Student: A tyrosine stands on a helix at this site, with an arginine and a histidine nearby. The protein is the Mrr-like N-terminal domain of a restriction system protein from a Candidatus Bathyarchaeota archaeon, and the binder is a nanobody.

Target: MEKRTTKPEYIEPLLNTLKKLGKTEEETLYEQTYKTIKTKLYPSDRAILPNGEPRWRYQMQHMLDGLVESGKIIKKEGKIWVNENQRS

Starting nanobody: DVQLVESGGGLVNPGGSLRLSCAASGRTVSDYAMGWFRQAPGKEREFVVAIFPEGITLDAVSLEGRFTISRDNAKNTVYLQINSLRPEDTAVYYCASRGEDDYLSTTLKSAMAYWGQGTLVTVSS

Co-folded model of the target and the binder:
Amino acid sequence: MEKRTTKPEYIEPLLNTLKKLGKTEEETLYEQTYKTIKTKLYPSDRAILPNGEPRWRYQMQHMLDGLVESGKIIKKEGKIWVNENQRS
Amino acid sequence: DVQLVESGGGLVNPGGSLRLSCAASGRTVSDYAMGWFRQAPGKEREFVVAIFPEGITLDAVSLEGRFTISRDNAKNTVYLQINSLRPEDTAVYYCASRGEDDYLSTTLKSAMAYWGQGTLVTVSS
């Protein structure tokens, strides 16, 4: 099996990019995140999956859904942004 | 053949701590995403924490870092450490394990194919 970037490894790139962008749309987030990490991606991350999407995009979409579920990202009415009310 | 068995629930005082265990069989806990969810009376089951095969963890923001997941690969067991317990933490706690990777699952909860029967945690005054 070829080496690839795993789903949770997209957490920090997604969060860092969204913090920089502010409130935005999903497509913009995926594109801008890709630009920040593309030189670190493996060839397998660019493979086209059965659903017609590159693996990197599929993994970003599904990790974003987990980040929304956890409350670290807010998604409402087609817009997304980082939850600034986090306490740790 | 995958089975998850939670244990360690009980009655605890506010401010106390508790560790729950999830013994797994039929799969290796380090090969799949594992998670803890909880369900309070009259509410939907909600995400608490997850640990991924790589060791990366993700916790619910609303729980303010009081919940920590860990695993012991030698015992094939996942743990939930709960600190600073509050009455609103009263719930049945479920261990869950991710199904096979497919291209349709979208949330952590929807990706879980195997669930334990749960263990009750009650926080009283």
């Amino acid at each position: 099996m070829e080496k690839r970037t795993t789903k949770p490894e997209y957490i920090e790139p997604l969060l860092n990019t969204l913090k920089k962008l502010g409130k935005t749309e999903e497509e913009t987030l995926y594109e801008q995140t890709y630009k920040t990490i593309k030189t670190k991606l493996y060839p397998s991350d660019r493979a086209i999956l059965p659903n017609g999407e590159p693996r990197w995009r599929y993994q970003m979409q599904h990790m974003l859904d987990g980040l929304v579920e956890s409350g670290k990202i807010i998604k409402k009415e087609g817009k997304i942004w980082v939850n600034e009310n986090q306490r740790s | 053949d995958v089975q998850l068995v939670e244990s360690g629930g009980g009655l605890v005082n506010p401010g106390g701590s508790l560790r729950l265990s999830c013994a797994a069989s039929g799969r290796t806990v380090s090969d799949y995403a594992m998670g803890w969810f909880r369900q309070a009376p009259g509410k939907e089951r909600e995400f608490v924490v997850a640990i991924f095969p790589e060791g990366i963890t993700l916790d619910a923001v609303s729980l303010e870092g009081r919940f920590t997941i860990s695993r012991d690969n030698a015992k094939n067991t996942v743990y939930l450490q709960i600190n600073s317990l509050r009455p609103e933490d009263t719930a049945v706690y479920y261990c869950a394990s991710r199904g096979e990777d497919d291209y349709l699952s979208t949330t952590l909860k929807s990706a879980m194919a195997y669930w334990g029967q749960g263990t009750l945690v009650t926080v009283s005054s």

Tutor: Structures and outcomes here are all computed, not measured. Nanobody numbering runs sequentially along the chain. Every edit is on the binder, and each round is compared with the running best.

Student: The first round is D102E and L104S, in CDR3, where neither old residue has a steady target contact. Do they make a better binder?

Tutor: Yes, a better one is predicted, and both are carried forward. E102 forms a salt bridge with target R4, plausibly thanks to its longer reach, while S104 only grazes target Y58. Binder Y103 gains a backbone hydrogen bond to Y58 as binder D101 loses its bond there.

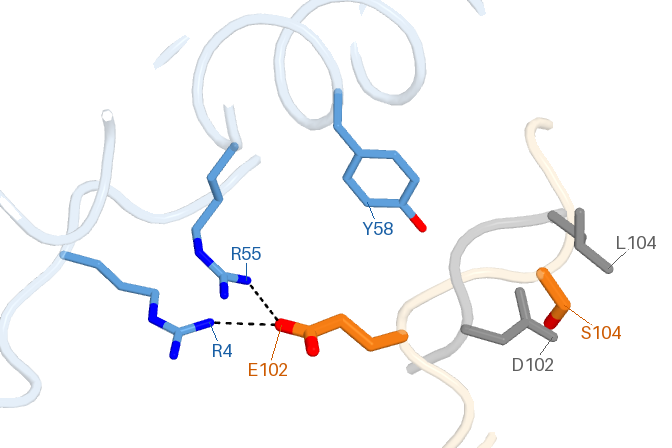
D102E and L104S near target R4, R55 and Y58, with old side chains gray, new ones orange and target residues blue. The close-ups each come from a single predicted structure, whose polar contacts are dashed; the description keeps to bonds found in a majority of the models.

Student: Next are D59R in CDR2, Y103N and S104Y. D59 pairs with target K72, Y103 lies against target L49 and Y58, and S104 grazes Y58. Is binding enhanced?

Tutor: No, it is predicted to diminish. N103 keeps the backbone bond but not the packing, and Y104 adds little. R59 loses the salt bridge, and a positive charge probably suits the lysine's surroundings poorly.

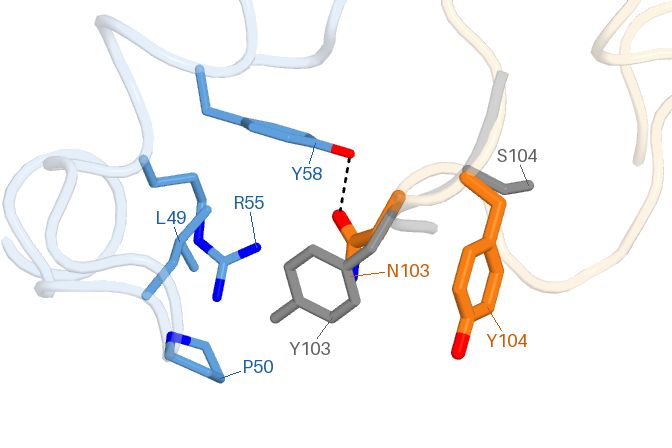
Y103N and S104Y with target L49, P50, R55 and Y58.

Student: What happens with E102Y and S104F, replacing the partner of target R4 and the serine beside target Y58?

Tutor: Predicted binding drops sharply. Y102 makes a backbone hydrogen bond to Y58, and F104 finds no steady contact. The rings apparently offer little to replace the lost charge pair.

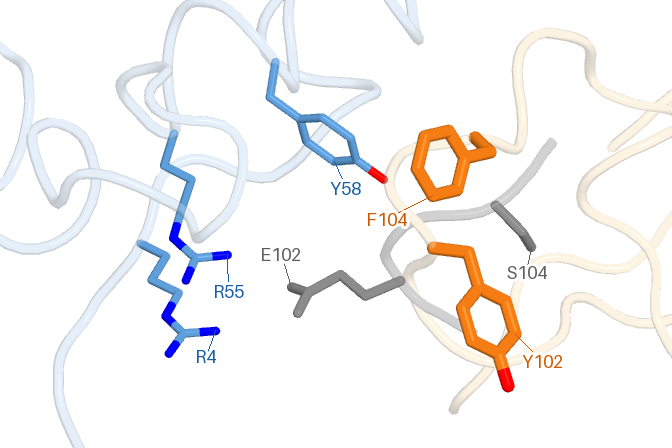
E102Y and S104F with target R4, R55 and Y58.

Student: Do F52H, T107S and K109R improve the binder? F52, in CDR2, rests on target P8. In CDR3, T107 brushes target E69 and K109 has a backbone hydrogen bond to it.

Tutor: No, the prediction is far worse, with no reliable pose. A polar histidine may cover the proline less well than phenylalanine, but three edits share the result.

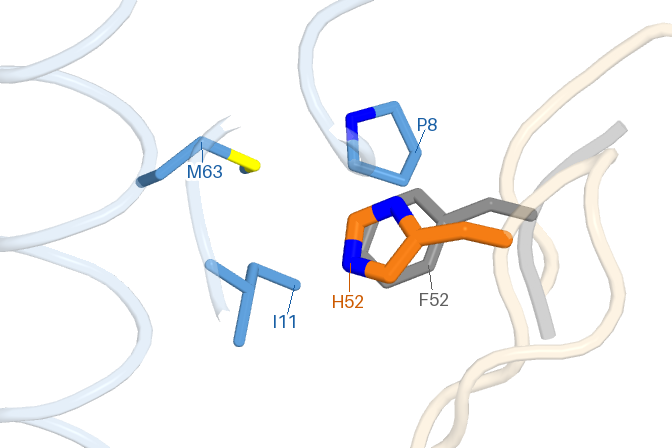
F52H with target P8, I11 and M63.

Student: Is binding enhanced by F52L with K109R, again changing the contacts with target P8 and E69?

Tutor: No, it is expected to be greatly diminished, and the placement is again uncertain. Position 52 may need a broad ring, though K109R appears in both rounds and could be responsible.

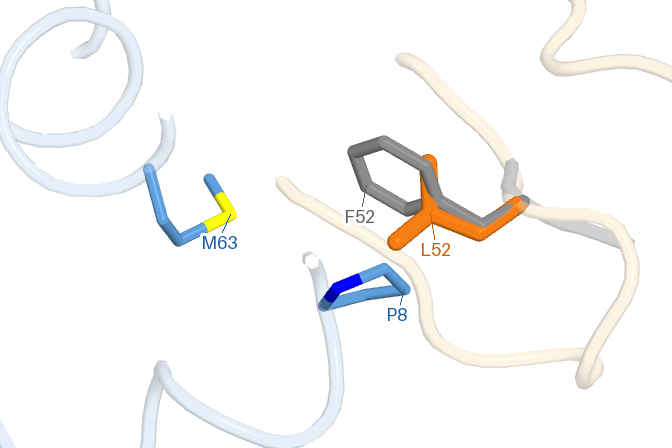
F52L, laid onto the earlier design's pose, with target P8 and M63.

Student: What about I56P and Y103D? I56, in CDR2, touches target P8 and E9, while Y103 packs against target L49 and Y58.

Tutor: Modelled binding falls steeply, leaving no dependable structure. Proline restricts the backbone and might distort CDR2, but the two edits cannot be separated here.

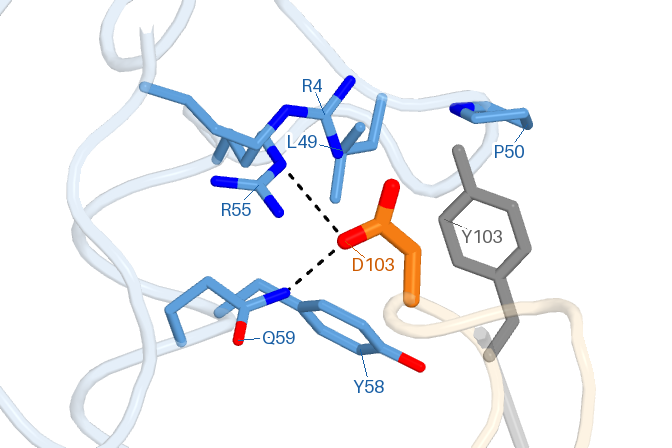
Y103D with target R4, L49, P50, R55, Y58 and Q59.

Student: Do L58T, S104F and S105A make a better binder? L58, in CDR2, nestles against target L67, S70 and K72. S104 grazes target Y58, and S105 has a backbone hydrogen bond to target H62.

Tutor: No, a much worse one is predicted, without a convincing pose. Threonine offers less nonpolar surface than leucine, which may matter, although S104F also features in an earlier large loss.

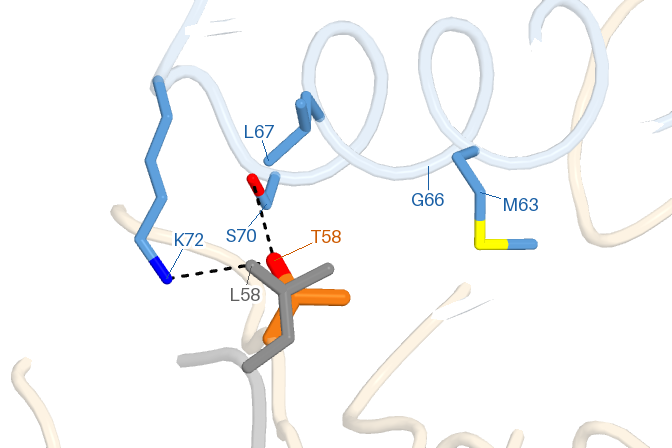
L58T with target M63, G66, L67, S70 and K72.

Student: Is binding enhanced by Y103D with T106G? Y103 lies on target L49 and Y58, and T106, also in CDR3, on target H62 and D65.

Tutor: Yes, the prediction improves, and both edits join the running best. D103 forms a salt bridge with target R55 and a hydrogen bond to target Q59, keeping the backbone bond to Y58. G106 takes over from binder S105 as the backbone partner of H62. The acid seems to suit this basic patch, and glycine may let the loop settle closer. So Y103D's earlier loss probably depended on I56P or on lacking this glycine.

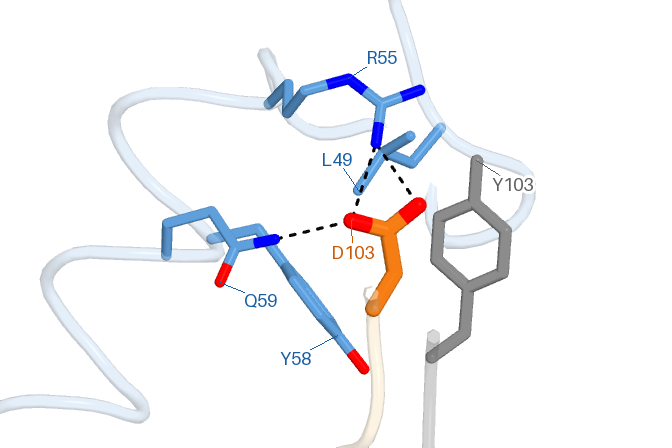
Y103D, with the old binder laid onto the new pose, beside target L49, R55, Y58 and Q59.

Student: What follows from L58H, E102H and S105L? L58 sits against target L67, S70 and K72, E102 now has a backbone bond to target Q59, and S105 touches target H62.

Tutor: Computed binding decreases greatly, and no pose is trustworthy. Polarity at 58, lost charge at 102 or bulk at 105 could each contribute.

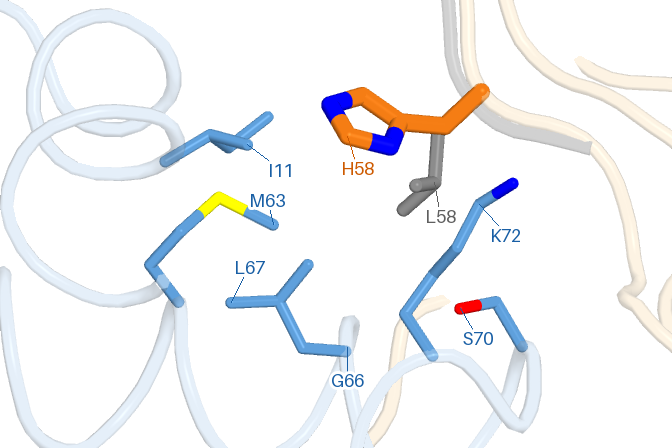
L58H, laid onto the earlier design's pose, with target I11, M63, G66, L67, S70 and K72.

Student: Do D103Y and T107V help? D103 engages target R55, Y58 and Q59, and T107 leans on target E69.

Tutor: No, the predicted binder is worse. Y103 retains only the backbone bond to Y58, and V107 has no steady contact. This supports the value of the acid at 103, though the valine may also cost something.

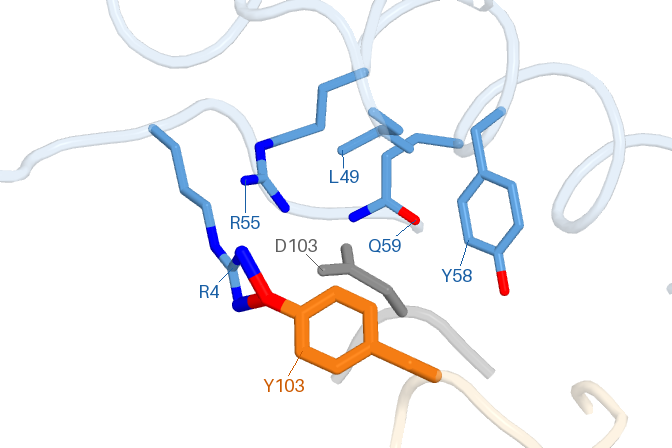
D103Y with target R4, L49, R55, Y58 and Q59.

Student: Is binding enhanced by E102W and S104G? E102 has its backbone bond to target Q59, and S104 now hydrogen-bonds to target K7.

Tutor: No, it is predicted to be much diminished, with no settled pose. Tryptophan removes a charge near the basic patch and glycine removes a hydroxyl, so either might weaken the loop's hold.

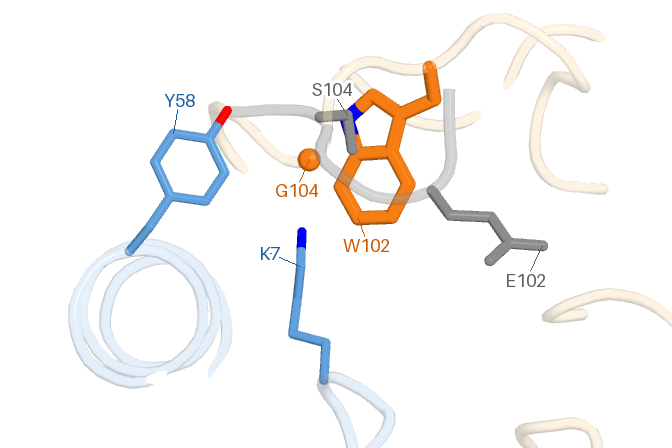
S104G and E102W with target K7 and Y58.

Student: What happens with L58G and D59Q, where the leucine packs against target L67, S70 and K72 and the aspartate pairs with K72?

Tutor: Expected binding drops heavily, and the complex cannot be placed reliably. Losing a nonpolar side chain and a charge together probably loosens this edge of the interface.

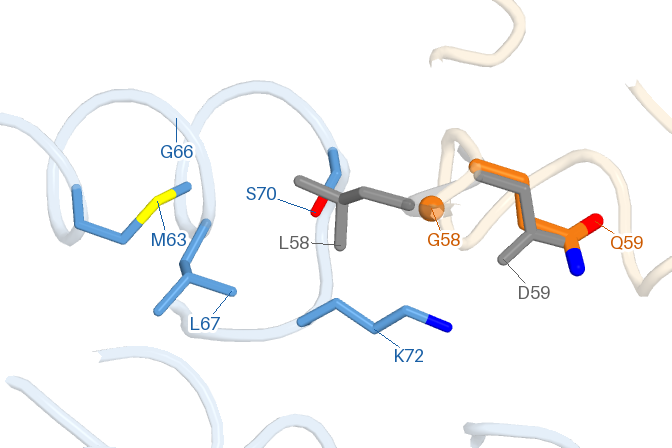
L58G and D59Q, laid onto the earlier design's pose, with target M63, G66, L67, S70 and K72.

Student: Do L58F, D59Y and D103I make a better binder? They change the same two contacts around target K72, plus the partner of target R55.

Tutor: No, a far worse one is predicted, and the pose shifts. F58 reaches target I11, M63, G66 and L67, but both salt bridges vanish, and binder F52 leaves target P8. The new nonpolar packing apparently cannot make up for those losses.

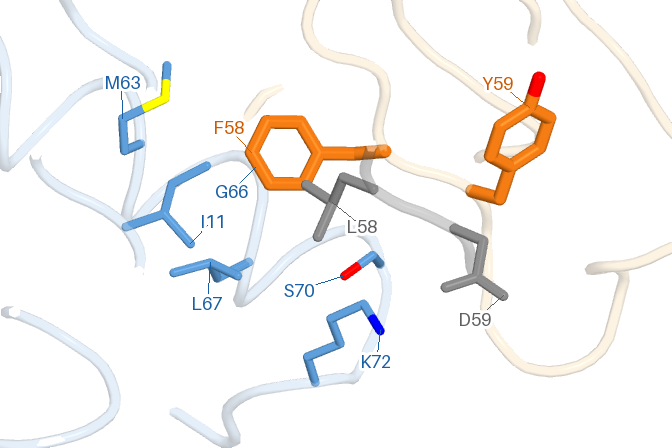
L58F and D59Y with target I11, M63, G66, L67, S70 and K72.

Student: Is binding enhanced by F52Y and G106Y? F52 covers target P8, and G106 has the backbone bond to target H62.

Tutor: No, modelled binding is diminished. Y52 still covers the proline, whereas Y106 loses the bond and merely brushes H62. That points toward position 106, without clearing the edit at 52.

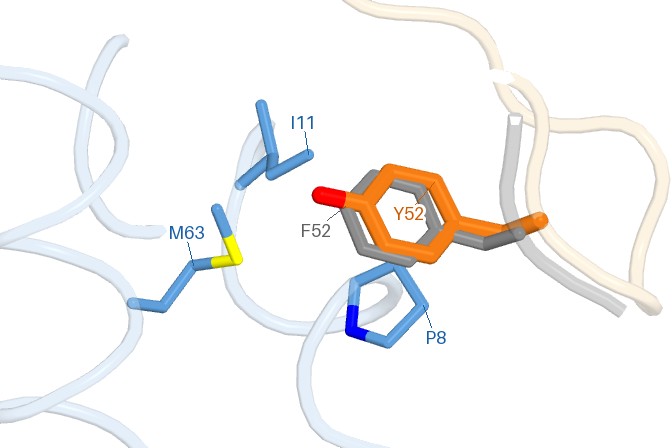
F52Y with target P8, I11 and M63.

Student: What about D59I and G106E, replacing the partners of target K72 and H62?

Tutor: Predicted binding decreases. Binder E64 picks up the salt bridge with K72 that I59 cannot make. E106 loses the backbone bond and grazes H62 and target D65, an acid unlikely to welcome another.

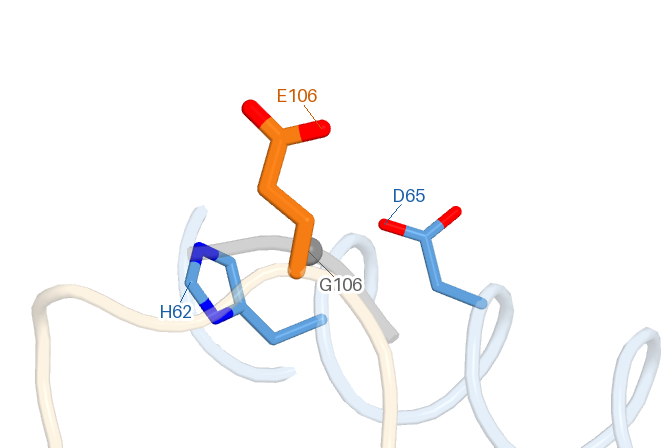
G106E with target H62 and D65.

Student: Do G106A and K109H improve the binder? The old residues make backbone bonds to target H62 and E69, respectively.

Tutor: No, the prediction is worse. H109 keeps its bond, but A106 loses the one to H62. Even a methyl group may hinder the close approach or backbone shape that glycine allows, though the histidine could contribute too.

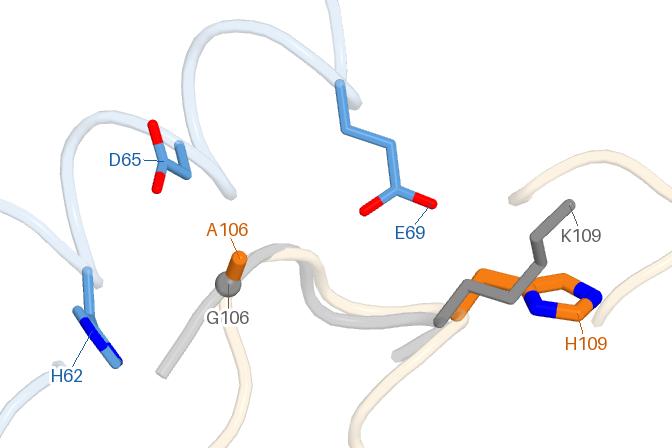
G106A and K109H with target H62, D65 and E69.

Student: Is binding enhanced by L58V, D59L and G106N? These alter the packing beside target L67, the pairing with target K72 and the bond to target H62.

Tutor: No, it is computed to be far weaker, and the pose is unresolved. All three positions hold contacts in the running best, so the losses may add up.

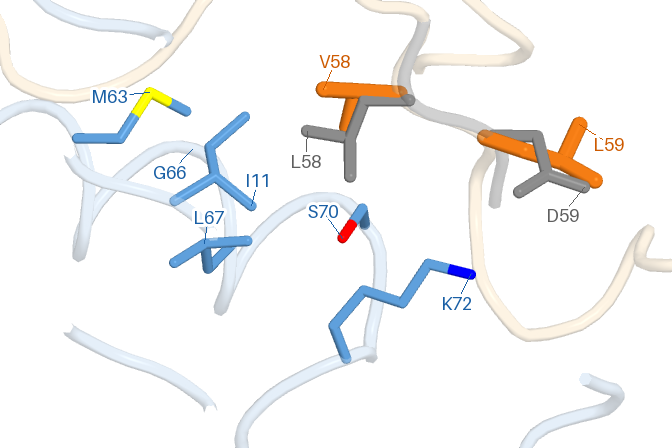
L58V and D59L, laid onto the earlier design's pose, with target I11, M63, G66, L67, S70 and K72.

Student: What happens with F52Y and D103V, where F52 rests on target P8 and D103 bonds to target R55, Y58 and Q59?

Tutor: Predicted binding falls a long way. Y52 stays on P8, but V103 only skims Y58. Binder E102 takes over the pairing with R55, which apparently does not replace the aspartate's network of bonds.

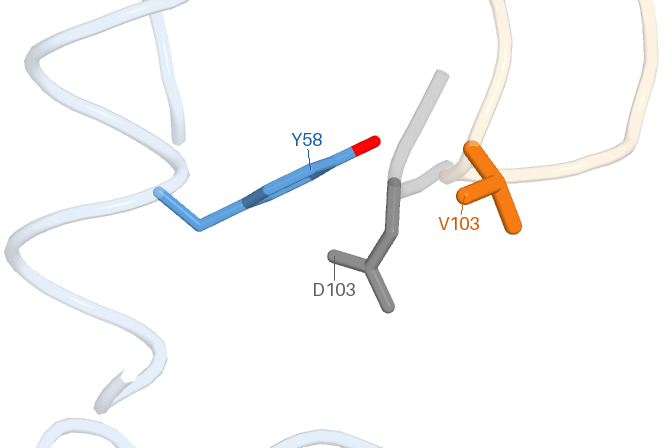
D103V, with the old binder laid onto the new pose, beside target Y58.

Student: Do R98E, S105G and K109Q make a better binder? R98, in CDR3, has no steady contact now, though it lies near target K7 in some other models. S105 touches target H62, and K109 has its backbone bond to target E69.

Tutor: Yes, a better one is predicted, and all three are kept. E98 forms a salt bridge with K7, turning a possible repulsion into attraction. G105 lightly touches target Y58 and H62, and Q109 keeps the backbone bond. The charge reversal is the likeliest explanation, but no variant isolates it.

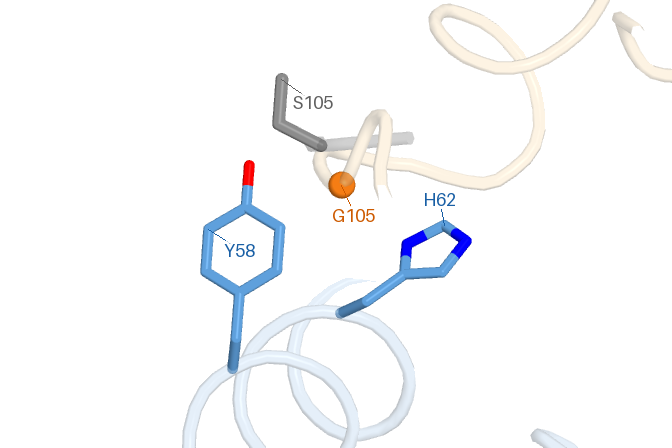
S105G with target Y58 and H62.

Student: Which design is the best overall?

Tutor: That one, carrying R98E, D102E, Y103D, L104S, S105G, T106G and K109Q. Its predicted binding is far better than the start's, and its interface is modelled with confidence.

Final nanobody: DVQLVESGGGLVNPGGSLRLSCAASGRTVSDYAMGWFRQAPGKEREFVVAIFPEGITLDAVSLEGRFTISRDNAKNTVYLQINSLRPEDTAVYYCASEGEDEDSGGTLQSAMAYWGQGTLVTVSS

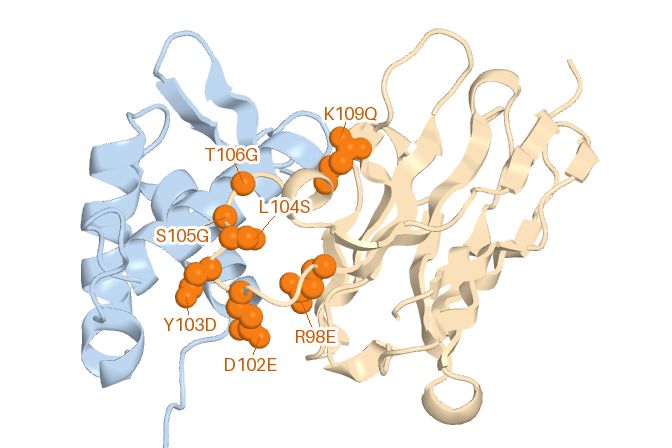
The whole final complex, with the target pale blue, the binder pale orange and side chains that differ from the start as orange spheres.

Student: What does this target want from a binder?

Tutor: The predictions favor acids in CDR3 facing its basic residues: E98 for target K7, E102 for target R4, and D103 for both R4 and target R55. They favor small residues at binder positions 104 to 106, particularly glycine at 106, whose backbone bonds to target H62. Position 109 holds target E69 through a backbone bond that lysine, histidine and glutamine all preserve.

In CDR2, they favor the original set: F52 and I56 against target P8, E54 bonding to target T6, L58 against target S70 and K72, and D59 paired with K72. Framework F47 and V61, never edited, flank target S70.

Since edits always come in groups, individual preferences remain inferences. The predictions argue against removing the acids at 59, 102 and 103, adding bulk at 104 to 106, and replacing F52 or L58.